# Changes to a minibinder against DinB

The target was the damage-inducible protein DinB from unclassified Acidobacteriota.

Target sequence: MNLAYDELLRYTSAERDKWRRWLTTNPSAMEAPVQPDGRLPTVGRLIDHIFLVERRHLQRLTGDRLSDSTGLTANNVPPLFDYGASVRRELEQYVGELDDDVADQVRTFEVREQQWPMTPRKLLFHILVHEIRHWAQIALAVRLAGFEPPGDHDLFYSKALR

Starting binder: FDEDDIEADGSAVAALFRPLRRVLKPLADRNADDDDEDDYYADMLADLELIYRHYRARGQSRDDEREAIRDMRDVLAQFGI

The two are predicted to dock like this:
């Protein structure tokens, strides 16, 4: 079977474009509650979290210093999605240069102050699966806040894959 | 909301939510993390709690009840349950 990581990159990138367009016309949805009493209280903070996790996991893969934050207030659609697009371009470059042998060699990654043995391939898939789950949370949160979220977000309906 | 509010709620929504929360809350309360990776159980619990808050904040009509139950089941399905 020839299912490739770049197919998930295309799907998730297409979903981000759909969300960016929708949020540009529905900017108050950035304030919709997700975890009012928690660490990620609003949709905007959850989107910021998606992009920061992608940044930090990519930094683990490349061996760079981990960013502590995006540095954004996460209530303004263009700067936030520009940050995410910048990270995605770097991720795409890394993946395009990654040899299959390197991708399949188990490494040790430090996450949550613990050492986790896994392959770069597994960590790369985690990045996108993590994002997909959070877009589902965002879709729920904006609907509960009284908006009609963008439709056709499920992979089944996406035209980014055949 | 607090535990007393959930325990006192006689709705079908609470009947679904209470056992899920009882199982998920201790799993979600394990070691604090940074922003690198979410706790699977914490994400599931956050969605279920948001649905329950929304239900409690509305009129709790039969339509509200059906919507909340459907949303909770959809969350469970997205997390493979």
């Amino acid at each position: 079977m020839n299912l490739a990581y770049d197919e998930l990159l295309r799907y998730t990138s297409a979903e981000r474009d759909k969300w960016r367009r929708w949020l540009t016309t529905n900017p108050s949805a950035m304030e919709a509650p997700v975890q009012p009493d928690g660490r990620l209280p609003t949709v905007g903070r959850l989107i910021d979290h998606i992009f920061l996790v992608e940044r930090r996991h990519l930094q683990r893969l490349t061996g760079d210093r981990l960013s502590d934050s995006t540095g954004l207030t996460a209530n303004n659609v263009p700067p936030l999605f520009d940050y995410g697009a910048s990270v995605r371009r770097e991720l795409e470059q890394y993946v395009g240069e990654l040899d299959d042998d390197v991708a399949d060699q188990v490494r040790t990654f430090e996450v949550r102050e613990q050492q986790w043995p896994m392959t770069p391939r597994k960590l790369l898939f985690h990045i996108l699966v993590h994002e997909i789950r959070h877009w589902a949370q965002i879709a729920l949160a904006v609907r509960l806040a009284g908006f009609e979220p963008p439709g056709d977000h499920d992979l089944f309906y996406s035209k980014a894959l055949r | 909301f607090d535990e007393d509010d959930i325990e006192a709620d006689g709705s079908a929504v609470a009947a679904l939510f209470r056992p899920l929360r009882r199982v998920l809350k201790p799993l979600a309360d394990r070691n604090a993390d940074d922003d690198d990776e979410d706790d699977y159980y914490a994400d599931m619990l956050a969605d279920l709690e948001l649905i329950y808050r929304h239900y409690r904040a509305r009129g709790q009509s039969r339509d509200d009840e059906r919507e909340a139950i459907r949303d909770m089941r959809d969350v469970l399905a997205q997390f493979g349950i």

All structures and effects described here are model predictions, untested by experiment.

## The binder's fourth helix and acidic loop

The first mutant, with D71->E and V75->I in the binder's fourth helix, was predicted to bind far more weakly than the starting design. D71 had formed a salt bridge with target R143, and V75 had grazed target L140. Both changes kept the chemistry but added bulk, possibly too much. The mutant could not be placed reliably on the target, so the cause stayed uncertain.

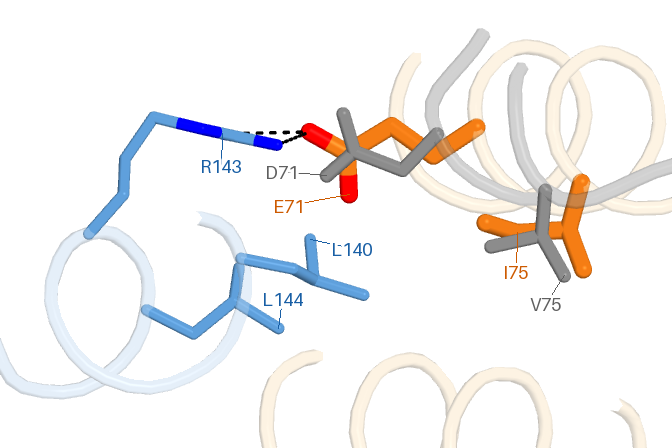
D71->E and V75->I near target L140, R143 and L144, with old side chains gray, new ones orange and target residues blue. Only one of the repeated predictions is pictured each time, with dashes for its possible hydrogen bonds; only those that persist from model to model count as bonds in the text.

D38->T in the loop, with A46->I in the third helix, was computed to be highly unfavorable. Binder D38 had paired with target R39 and hydrogen-bonded to target H49, H130 and H134, while A46 had rested on target Q35. No dependable binding arrangement emerged. Removing a carboxylate from the histidine cluster and enlarging the alanine were both plausible causes.

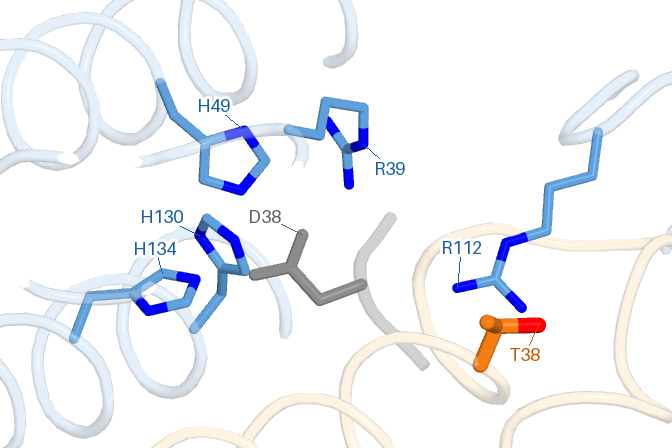
D38->T, laid onto the earlier design's pose, with target R39, H49, H130 and H134.

Two loop changes, D35->E and D39->N, were predicted to boost binding, giving a new best design so far. The longer E35 traded a salt bridge with target R39 for packing on target L52. Binder N39 made no lasting contact, whereas D39 had brushed target R112. Binder D36 shifted its packing to target V111, and E37 replaced a backbone hydrogen bond to target R112 with a salt bridge. Less crowding of negative charge may have helped the loop settle.

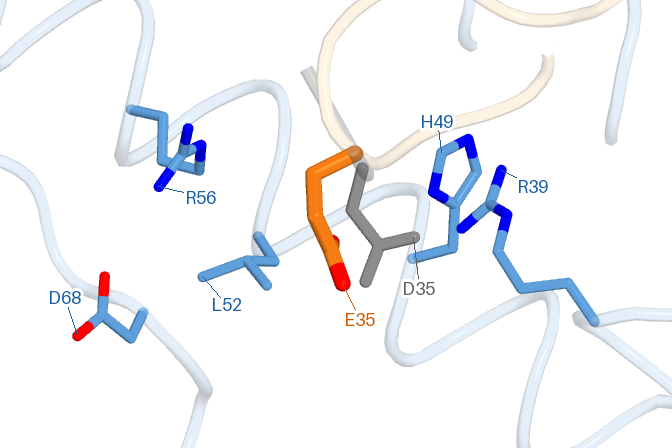
D35->E with target R39, L52 and R56.

R21->Y in the second helix and D36->V in the loop were together predicted to be harmful. Binder position 21 had no stable target contact in either form. V36 packed against target R56 but could not keep the aspartate's salt bridges to target R56 and R60. Binder E37 took these over, giving up its bridge to target R112, while binder D33 and D34 lost their links to target R39.

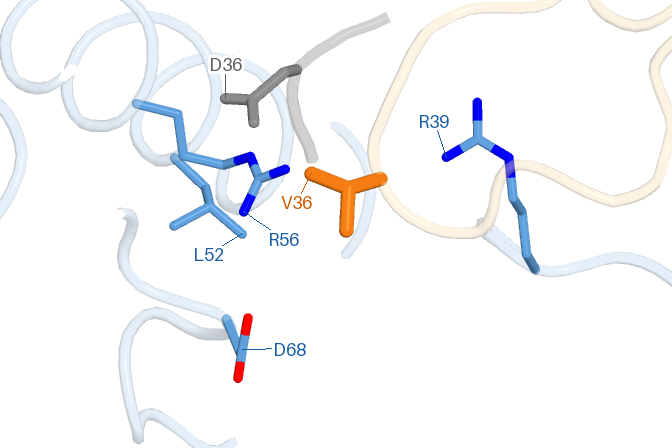
D36->V near target R39, L52 and R56, with the old binder laid onto the new pose.

Paired instead with Q78->N in the fourth helix, D36->V gave a mutant predicted to bind more tightly, and it became the best design so far. The loop rearranged much as before, with V36 on target R56 and E37 bridging target R56 and R60; binder N31 also reached target R112. Where Q78 had only skimmed target R133 and A136, the shorter amide hydrogen-bonded to the R133 backbone. The contrast with the previous mutant suggested a benefit from N78, a cost from Y21, or both.

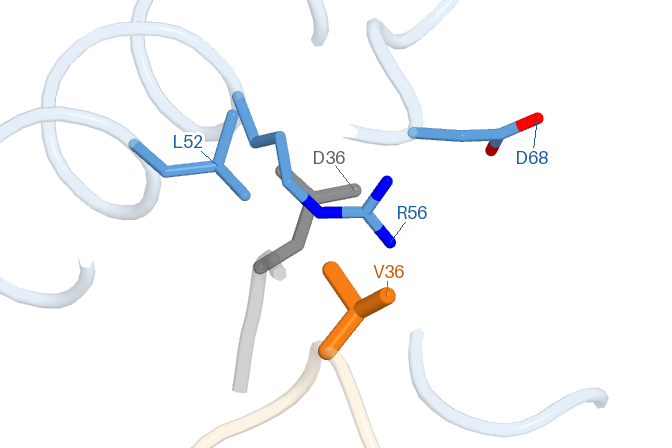
D36->V near target L52 and R56, with the old binder laid onto the new pose.

## Target arginines and the surface around target L140

E37->D with L50->M was predicted to diminish binding sharply. The shortened loop acid still bridged target R56 and R60 but no longer packed on target V111 and R112. In the third helix, methionine kept target A141 but exchanged target P33 and L144 for V34 and L140. Binder R53 also lost its salt bridge with target D37. Similar chemistry apparently did not ensure a similar fit.

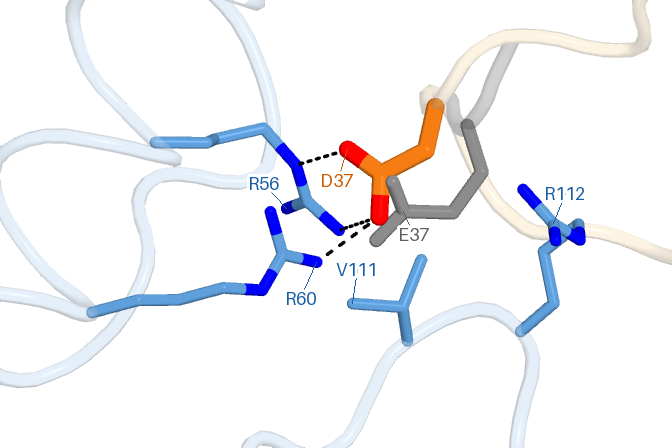
E37->D with target R56, R60, V111 and R112.

Combining D71->E and N78->K was computed to be very unfavorable. Binder E71 kept the salt bridge with target R143, but binder E67 lost its own, and L50 and H54 lost contacts with target L144. K78 lay against target A136 without the hydrogen bond to the target R133 backbone. A positive charge so near that arginine may also have been a poor match.

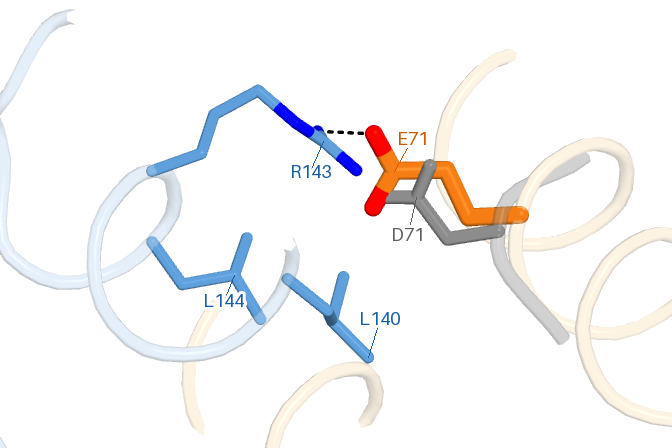
D71->E with target L140, R143 and L144.

## The binder's third helix and its neighbors

The mutant carrying D47->N and I51->E was predicted to bind much more weakly. Binder D47 had hydrogen-bonded to target Q137, and both original residues had packed on target L140. The mutant's position on the target was unresolved. Putting a charge against leucine seemed a likely problem, though neutralizing D47 could have contributed.

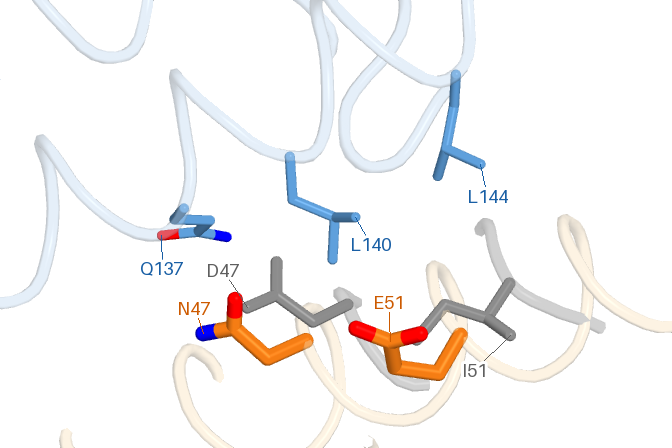
D47->N and I51->E with target Q137, L140 and L144.

A14->G and A46->G were predicted to be helpful, and both were carried forward in the new best design so far. Binder position 14, in the second helix, had no persistent target contact before or after. A46 had packed on target Q35, whereas glycine only brushed target V34 and Q35. Dropping the methyl group may have eased a tight approach, but the contacts did not explain the gain.

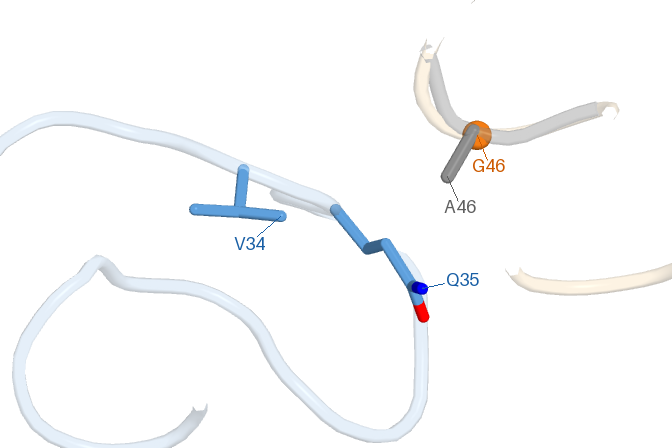
A46->G beside target V34 and Q35.

N31->F, at the end of the second helix, together with E37->D was predicted to be very harmful. Binder N31 and E37 had both packed on target R112; the phenylalanine hardly reached it, and the aspartate lost that packing. The salt bridges to target R56 and R60 survived, and binder D38 gained one with target R133. As before, glutamate's extra length seemed useful for reaching R112 as well.

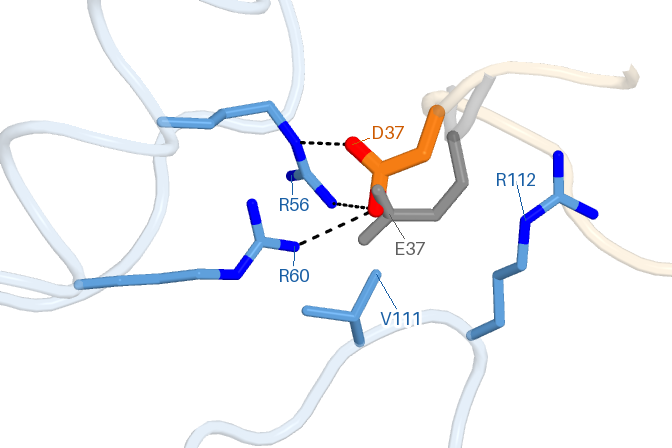
E37->D with target R56, R60 and R112.

A large loss of binding was predicted for G14->S with N78->Y. Binder position 14 still made no regular target contact. The tyrosine ring packed on target A136 and Q137 but gave up the hydrogen bond to the target R133 backbone. New contacts from binder E37 to target R112 and from D38 to target H130 apparently did not compensate.

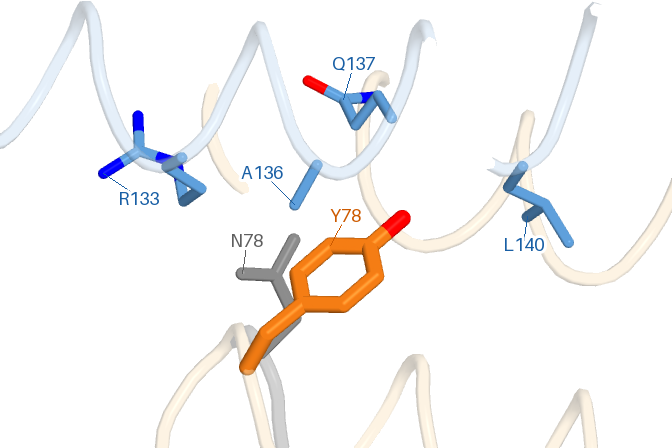
N78->Y with target R133, A136 and Q137.

N39->V in the loop and H54->Y in the third helix were computed to be strongly unfavorable. Binder N39 had lightly touched target R39 and R112, and H54 had packed on target L144. No trustworthy complex was obtained. A branched residue might have strained the loop, or the larger ring might have crowded the leucine.

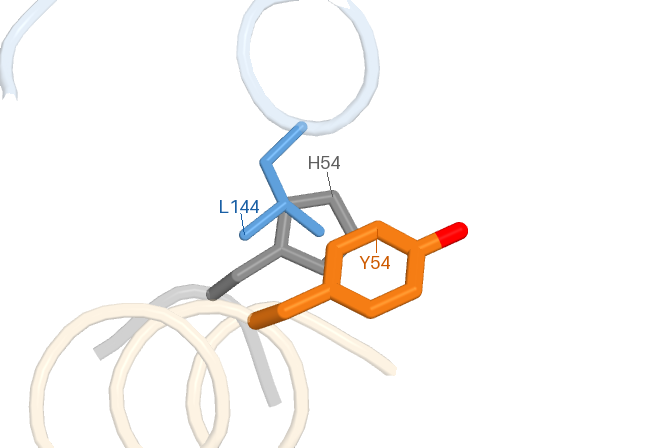
H54->Y beside target L144.

With A42->T and L50->I, both in the third helix, the binder was predicted to bind far more weakly. Position 42 stayed in marginal contact with target Q35. Isoleucine kept target A141 and L144 but swapped target P33 for V34 and P36, and binder N31 came off target R112. The contacts hardly accounted for so large a drop, although both new residues branch near the backbone and tend to suit helices less well.

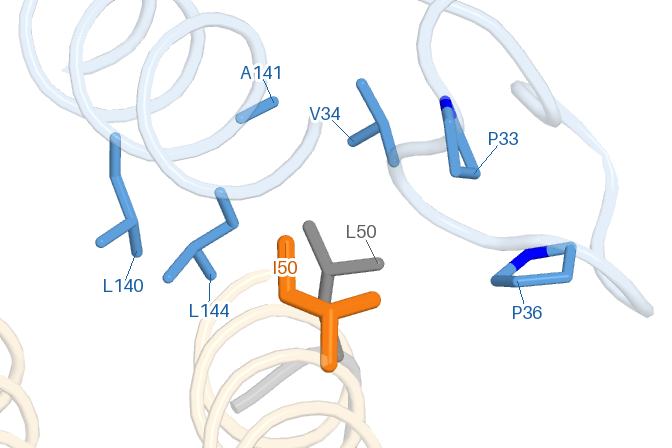
L50->I among target P33, V34, P36, A141 and L144.

## The interface around target R133 and Q137

D47->A with N78->Y was predicted to diminish binding greatly. Alanine lost the hydrogen bond to target Q137 and was too short to pack well on it or on target L140. Tyrosine again sat on target A136 without bonding to the R133 backbone, and binder F79 lost its packing on target Q137. Losing polar anchors on neighboring binder helices probably loosened this region.

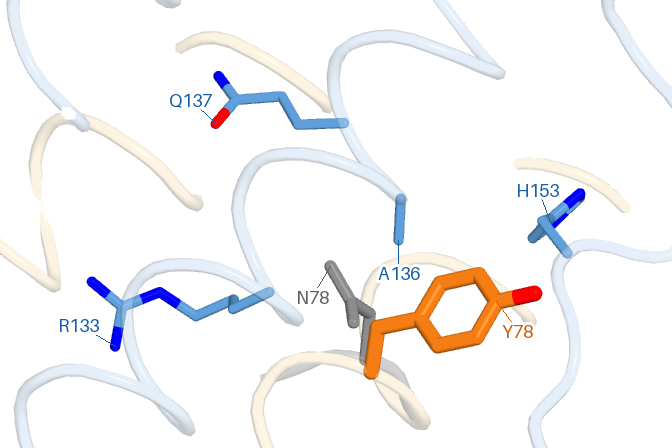
N78->Y with target R133, A136 and Q137.

Y40->E and L50->A in the third helix were predicted to be harmful. Binder E40 kept the tyrosine's packing on target R133 and added a salt bridge to it. Alanine, however, only grazed target V34 and L144, where leucine had packed on target P33, A141 and L144, and binder R53 lost its bridge to target D37. The lost hydrophobic packing may have outweighed the new charge pair.

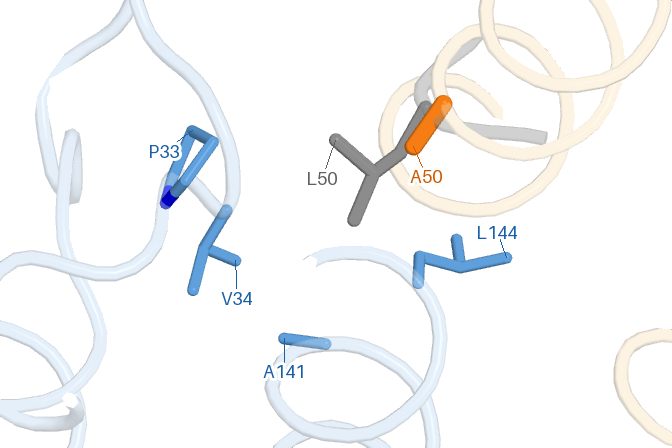
L50->A among target P33, V34, A141 and L144.

The pair D43->S and F79->S was computed to be highly unfavorable. In the third helix, binder D43 had hydrogen-bonded to target Q35 and paired with target R39; in the fourth, F79 had packed on target R133 and Q137. Serine offered neither the charge nor the broad ring. The mutant had no reliable placement, and the two effects could not be separated.

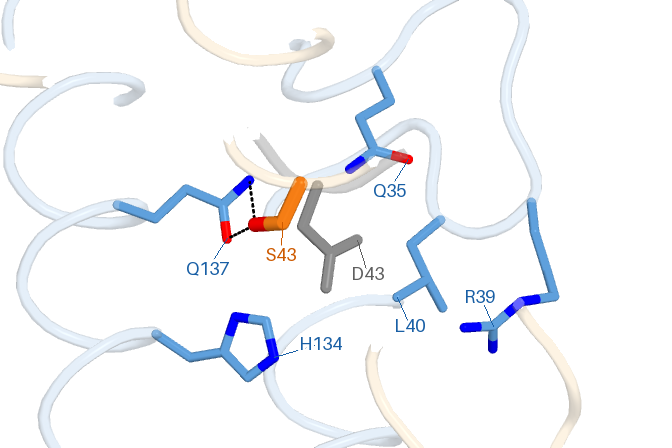
D43->S with target Q35, R39 and Q137.

## What the target favors in a binder

The best design overall carried A14->G, D35->E, D36->V, D39->N, A46->G and Q78->N. It was predicted to bind far more tightly than the starting design, with a confidently modelled interface.

Final binder: FDEDDIEADGSAVGALFRPLRRVLKPLADRNADDEVEDNYYADMLGDLELIYRHYRARGQSRDDEREAIRDMRDVLANFGI

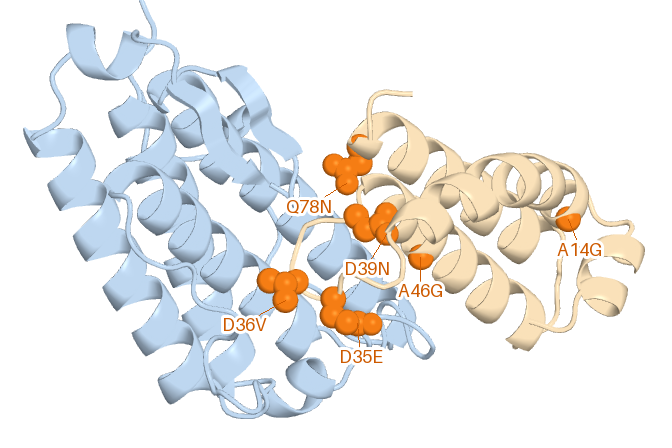
The final complex, with the target pale blue, the binder pale orange and side chains that differ from the start as orange spheres.

Because changes came in pairs, preferences at single positions remain inferences. The predictions favor well-placed acids on the binder: E37 for target R56, R60 and R112, D38 for target H49 and H130, D43 for target Q35 and R39, D47 for target Q137, and E67 and D71 for target R143. Not every loop acid was needed, as binder V36 and N39 showed.

They also favor close packing, with binder L50 against target P33, A141 and L144, I51 on target L140, H54 on target L144, and the rings of Y40 and F79 on target R133. Binder position 78 appears to suit a short amide that can bond to the target R133 backbone, and position 46 a minimal residue.

The predictions argue against bulky residues at binder positions 46 and 78, a charge at 51, and removing the acids at 38, 43 or 47. Even conservative changes deserve caution, since every mutant that shortened E37, lengthened D71 or replaced L50 was predicted to bind more weakly.